# Shaping a minibinder to the strands and loops of YqeJ

The binder covered a surface of the Trabulsiella protein YqeJ made of strands and short loops, where aromatic and aliphatic side chains lay among arginines and glutamines.

Target sequence: MGCLILLVLGGALSYHFTFQVDKIYKPERCSAPVRVYSGDVRANLMLDFMYSSKAHSGVVSVSGTYSENNKVVGTVRREVAYTWTENKNEVRLHSVSVNKMSNDETLPDSVMDDILPDFYVYPDKNITYSILPQAQKGFLFTVGQRPIFFCAH

Starting minibinder, 88 residues: MKFEVRDPDTNEVLAVVDIDAPEEYYNYLPLDDNRTRYLFRLPPDDGDIELTVEAIIDKDGNVVEAEVWIFAADSPDDAEPLKIFEIN

Computed backbone of the complex, before any changes:
Amino acid sequence: MGCLILLVLGGALSYHFTFQVDKIYKPERCSAPVRVYSGDVRANLMLDFMYSSKAHSGVVSVSGTYSENNKVVGTVRREVAYTWTENKNEVRLHSVSVNKMSNDETLPDSVMDDILPDFYVYPDKNITYSILPQAQKGFLFTVGQRPIFFCAH
Amino acid sequence: MKFEVRDPDTNEVLAVVDIDAPEEYYNYLPLDDNRTRYLFRLPPDDGDIELTVEAIIDKDGNVVEAEVWIFAADSPDDAEPLKIFEIN
């Protein structure tokens, strides 16, 4: 009887602590494959947002390939740390830092700035989205009235 | 599988969307076992406009519903659309 009680208490305490820690430190996330083009240039990117609704901050990982005339000429791999504020249905994201991942990032910032908003390229830049929940499957990101991408859970 | 986007006022074919080439021009959000919501951002060919198409497509390739935004070519992302219409 005493040994069984200790096992049950130990299991319950472990479950409770694990669940609360996961709940506190488990950021929300969504992923958006995005294709951007200009003339003969194409970028096939994955945007992975990880954010804390309580902390009003997050990180977006930008990864993928950059092609010219259907030939891959470079790769993208960076993380943008950001904060955000809300006003009604709009969310204003502010880039704090941009960390290029080691030797996986081969494109110059000037090229990146031609295909992505400044927010993904430089620190201290802003972008405003309206972010609309899509049931429990993710979010729709819009700029003005234009749908830009779905970000899926 | 392909579907046509037609202007409801002129009946002109504005674009043909190829849902079997997903890596070219879209992202997506699965809704359930049968339906997926796609977003196509179609480049301007040789015209003055570009299209954004939001469509719900089932596993058989049927377009359940779609909404189309027409923008002036090379407009900023926050520009007002020239026309918005639905396909039912």

All structures and binding effects here, however plausible, were computed rather than measured. Each variant was built on and compared with the working design, the best one so far. Residues belong to the binder unless labelled as the target's.

## Variant 1

With tyrosine in place of Glu24, leucine in place of Tyr25 and arginine in place of Glu54, predicted binding was weaker than for the starting design, which was retained. Loop position 24 lost its salt bridge to target Arg42, and Leu25 only grazed target Tyr37, where tyrosine had packed. Strand position 54 still rested on target Phe150.

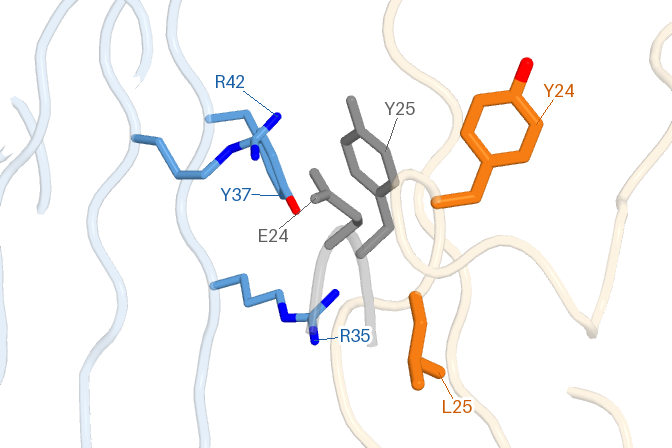
Leucine in place of Tyr25 and tyrosine in place of Glu24, with old side chains gray, new ones orange, and target Arg35, Tyr37 and Arg42 blue. Each close-up shows one of several predicted models, with close polar atoms joined by dashes; the text follows the consensus of the predictions, so the two can differ.

## Variant 2

Our calculations indicated that glutamate in place of Pro22, phenylalanine in place of Glu24 and glutamine in place of Arg37 disfavored complex formation. No reliable pose emerged. Arg37, on strand 4, had hydrogen-bonded to target Gln134 and lain against target Phe150, while loop residues 22 and 24 had engaged target Arg35 and Arg42. Any of these edits could have been responsible.

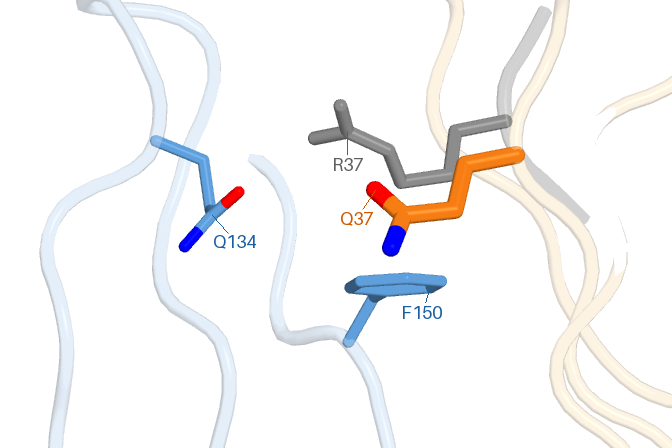
Glutamine in place of Arg37, with target Gln134 and Phe150.

## Variant 3

In this binder, isoleucine in place of Tyr26, serine in place of Asn27 and tryptophan in place of Tyr28 boosted predicted binding. Along strand 3, Ile26 paired backbone to backbone with target Arg35, Ser27 hydrogen-bonded to the backbone of target Pro33 as well as Phe150, and Trp28 covered target Pro33 and Arg35. Closer strand pairing probably outweighed Glu23's lost backbone bond to target Arg35. All three edits were kept.

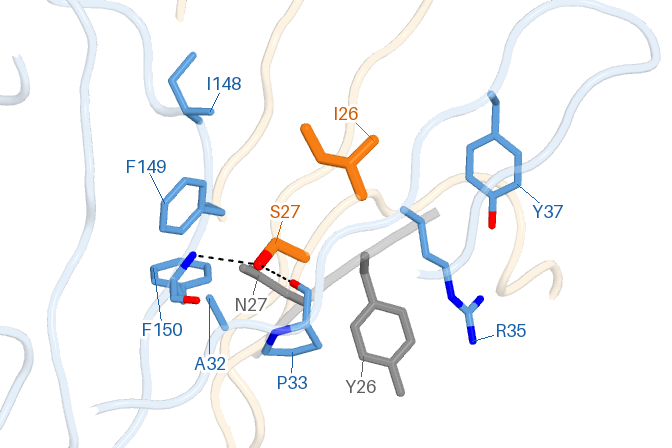
Serine in place of Asn27 and isoleucine in place of Tyr26, with target Pro33, Arg35, Tyr37, Phe149 and Phe150.

## Variant 4

With tryptophan in place of Ala79, modelled binding was far weaker than for the working design. This loop position had made no lasting contact, and tryptophan merely brushed target Gln145. Trp69, Ser75 and Pro76 lost hydrogen bonds to target Gln145 or Arg146, suggesting that the bulky ring unsettled its surroundings.

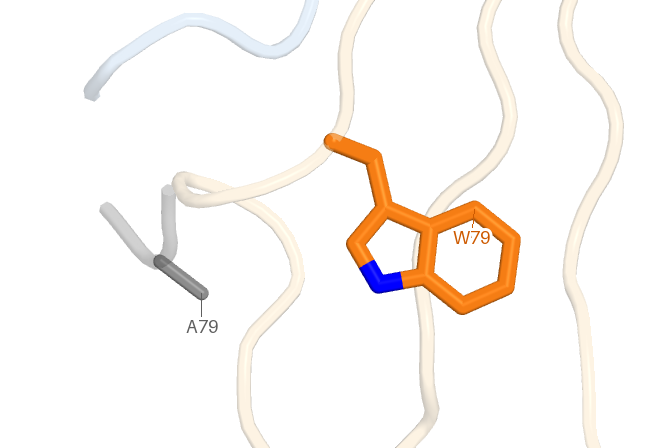
Tryptophan in place of Ala79, with the old binder laid onto the new pose.

## Variant 5

Calculations indicated that lysine in place of Pro30 favored complex formation. Both residues, on strand 3, only skimmed target Lys137, so direct contact did not explain the gain. Elsewhere, Arg41 gained a hydrogen bond to the backbone of target Pro147, perhaps because removing proline relaxed the sheet. Lys30 joined the working design.

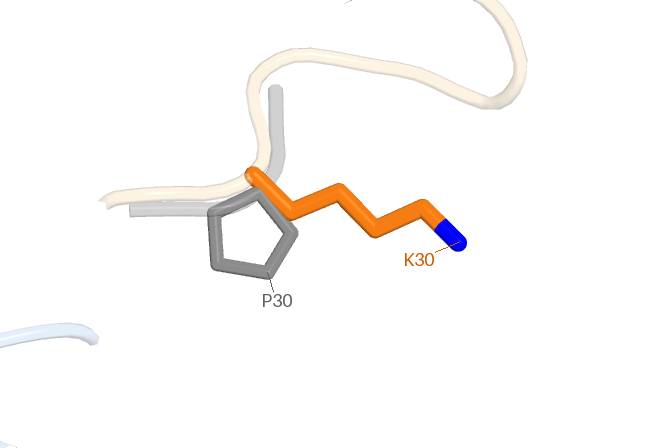
Lysine in place of Pro30.

## Variant 6

Aspartate in place of Leu29 and tyrosine in place of Pro76 sharply reduced predicted binding, leaving the pose uncertain. Leu29, on strand 3, had nestled among target Gln134, Lys137, Phe150 and Ala152, where burying a carboxylate would probably be costly. The loop edit may also have disturbed Pro76's backbone bond to target Arg146.

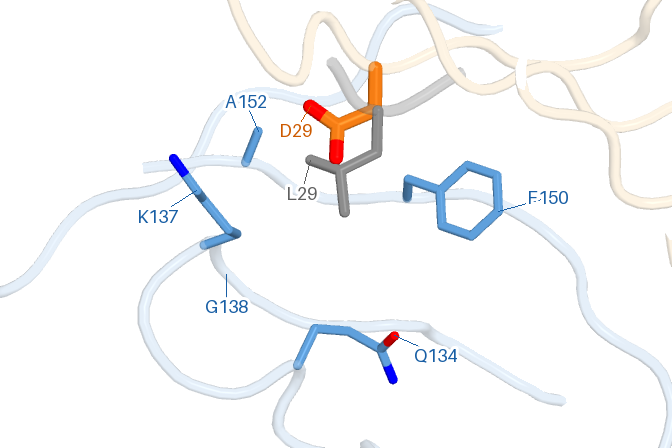
Aspartate in place of Leu29, with target Gln134, Lys137, Phe150 and Ala152.

## Variant 7

With isoleucine in place of Phe71 and leucine in place of Asp77, computed binding was much weaker. Ile71, on strand 6, still met target Arg146, but loop residue 77 lost its packing against target Val143 and its backbone bond to target Arg146. Trp69's bond to target Gln145 also disappeared. New contacts with target Tyr37 apparently could not compensate.

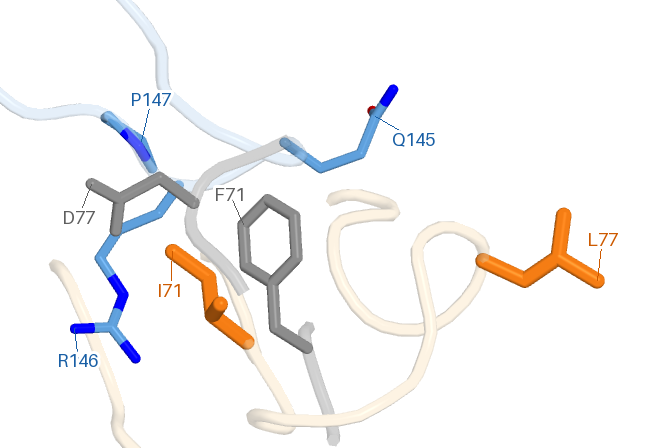
Leucine in place of Asp77 and isoleucine in place of Phe71, with target Gln145, Arg146 and Pro147, and the old binder laid onto the new pose.

## Variant 8

Our calculations indicated that methionine in place of Ser27, aspartate in place of Pro76 and asparagine in place of Glu80 strongly disfavored the complex. The binder could not be placed confidently. Serine had bonded to the target backbone beside target Phe149, a role for which methionine was probably too long and nonpolar, although the loop edits may have contributed.

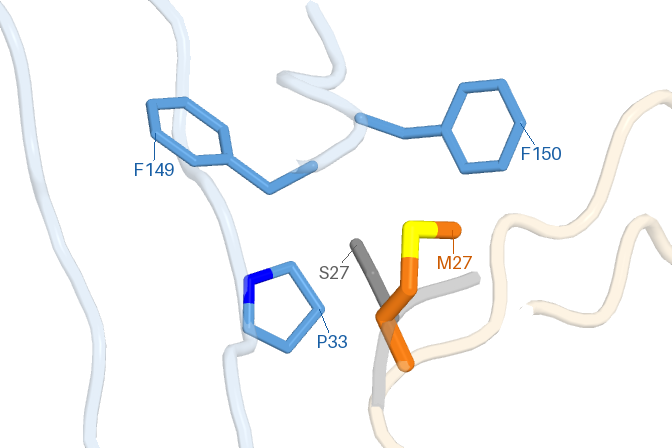
Methionine in place of Ser27, overlaid on the earlier pose, with target Pro33, Phe149 and Phe150.

## Variant 9

Leucine in place of Ser27 and isoleucine in place of Trp28 greatly reduced predicted binding, and no dependable pose remained. Leucine lacked serine's hydroxyl, and isoleucine lacked the broad ring that had covered target Pro33 and Arg35. As in variant 8, position 27 seemed to need a small polar residue, though neither variant isolated it.

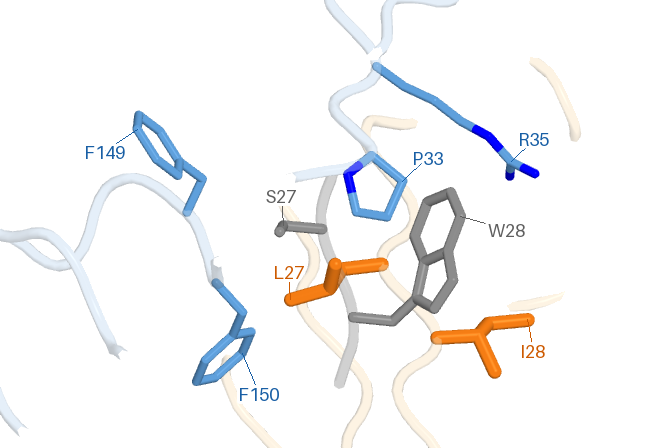
Leucine in place of Ser27 and isoleucine in place of Trp28, overlaid on the earlier pose, with target Pro33, Arg35, Phe149 and Phe150.

## Variant 10

With alanine in place of Pro22 and methionine in place of Trp69, predicted binding was about the same, and the working design stood. Ala22 kept a backbone bond to target Arg35, though not to target Tyr37. Met69, on strand 6, still lay against target Pro147 but lost the hydrogen bond to target Gln145, suggesting that this bond was dispensable.

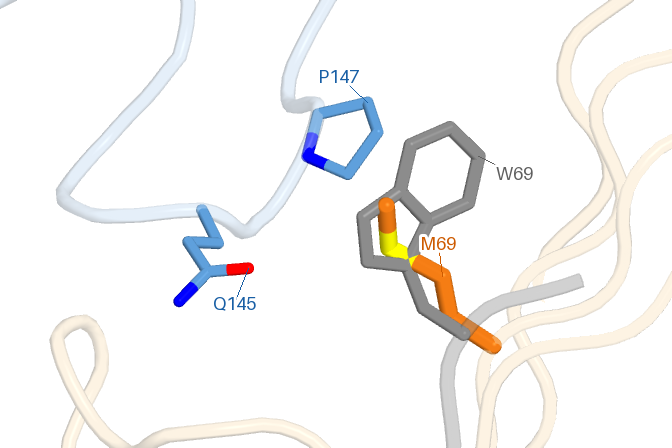
Methionine in place of Trp69, with target Gln145 and Pro147.

## Variant 11

By calculation, tyrosine in place of Ile26, tyrosine in place of Trp28 and proline in place of Leu29 heavily disfavored complex formation. The pose was unresolved. Both tyrosines had been accommodated in the starting design, making proline the likeliest cause: it removed leucine's reach toward target Phe150 and Ala152 and could have distorted strand 3.

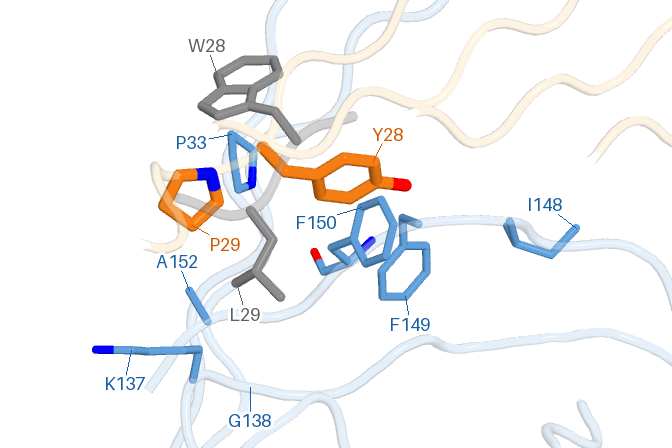
Proline in place of Leu29 and tyrosine in place of Trp28, overlaid on the earlier pose, with target Pro33, Lys137, Phe150 and Ala152.

## Variant 12

In this binder, phenylalanine in place of Glu24 and leucine in place of Tyr25 boosted modelled binding. Leu25 formed a backbone hydrogen bond to target Tyr37, which Phe24 touched only lightly. Unlike in variant 1, Glu24 no longer had a salt bridge to lose, which may explain why similar loop edits fared differently. Both were carried forward.

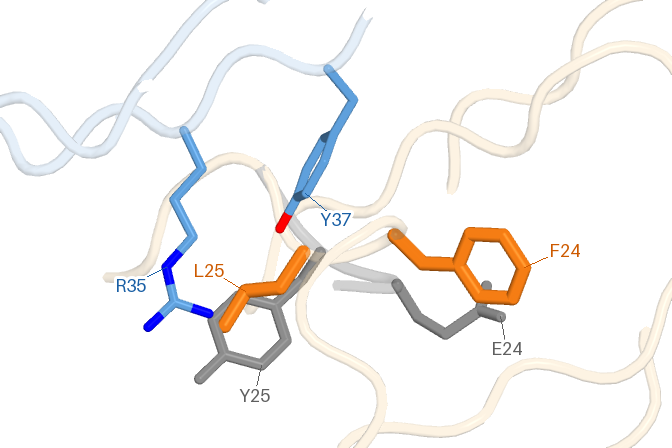
Leucine in place of Tyr25 and phenylalanine in place of Glu24, with target Arg35 and Tyr37.

## Variant 13

With leucine in place of Glu50, predicted binding was weaker than for the working design. Glutamate, on strand 5, had formed a salt bridge with target Arg146, whereas leucine found no stable partner. The negative charge may also have eased repulsion between that arginine and the binder's Arg41.

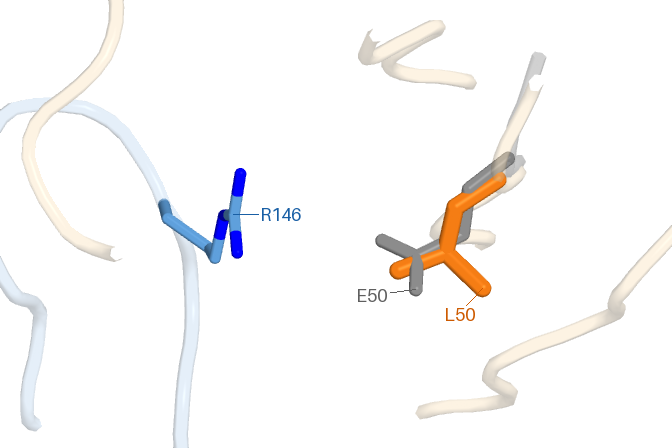
Leucine in place of Glu50, with target Arg146.

## Variant 14

Our calculations indicated that alanine in place of Leu29, phenylalanine in place of Leu31 and valine in place of Leu39 strongly disfavored the complex, yielding no trustworthy pose. Leu29 and Leu39 had both pressed against target Phe150, with Leu39, on strand 4, also meeting target Pro147 and Ile148. Shortening them probably hollowed out the interface. Leu31 had hardly reached target Lys137.

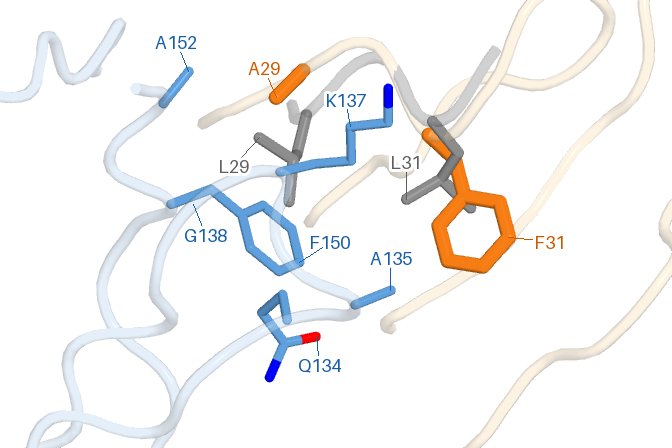
Alanine in place of Leu29 and phenylalanine in place of Leu31, overlaid on the earlier pose, with target Gln134, Lys137, Phe150 and Ala152.

## Variant 15

Glutamate in place of Pro22 and arginine in place of Glu54 boosted predicted binding, and both were kept. Loop position 22 traded contacts with target Tyr37 and Arg42 for a salt bridge to target Arg35, while Arg54 maintained packing against target Phe150. The charge pair plausibly helped, but neither edit was tested alone.

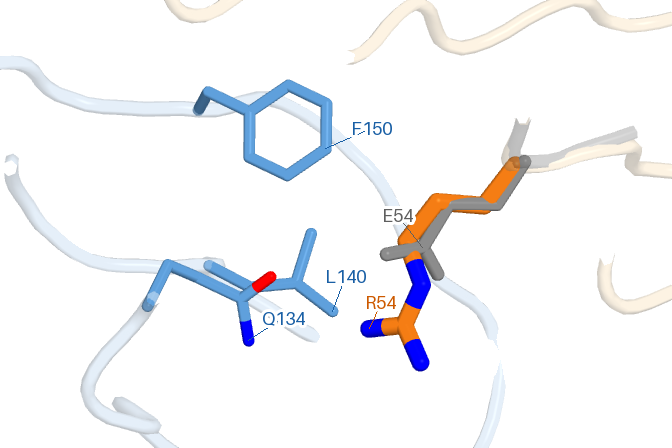
Arginine in place of Glu54, with target Gln134, Leu140 and Phe150.

## What the target wanted

Variant 15 was the best overall, combining the edits of variants 3, 5, 12 and 15. Its predicted binding far exceeded that of the starting design, and its interface was confidently modelled.

Final sequence: MKFEVRDPDTNEVLAVVDIDAEEFLISWLKLDDNRTRYLFRLPPDDGDIELTVRAIIDKDGNVVEAEVWIFAADSPDDAEPLKIFEIN

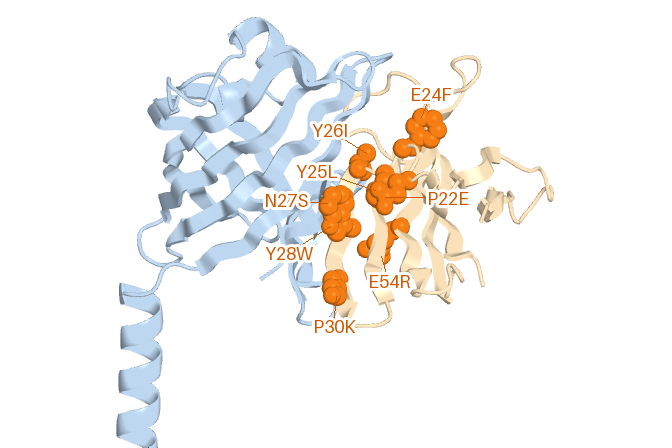
The final complex, with the target pale blue, the binder pale orange and side chains differing from the start as orange spheres.

The predictions favored a binder strand paired with the target around Arg35, carrying isoleucine at 26, a small polar residue at 27 and a broad aromatic at 28, with lysine preferred to proline at 30. Around target Phe150, they favored full-length leucines at 29 and 39, and probably Arg37. Acidic residues at 22 and 50 suited target Arg35 and Arg146, and position 69 appeared to accept either tryptophan or methionine against target Pro147.

The predictions disfavored tryptophan at 79 and leucine at 50. With less certainty, since the edits came in groups, they also argued against larger nonpolar residues at 27, charged, shortened or proline residues at 29, and disturbing the loop around Asp77 that held target Arg146.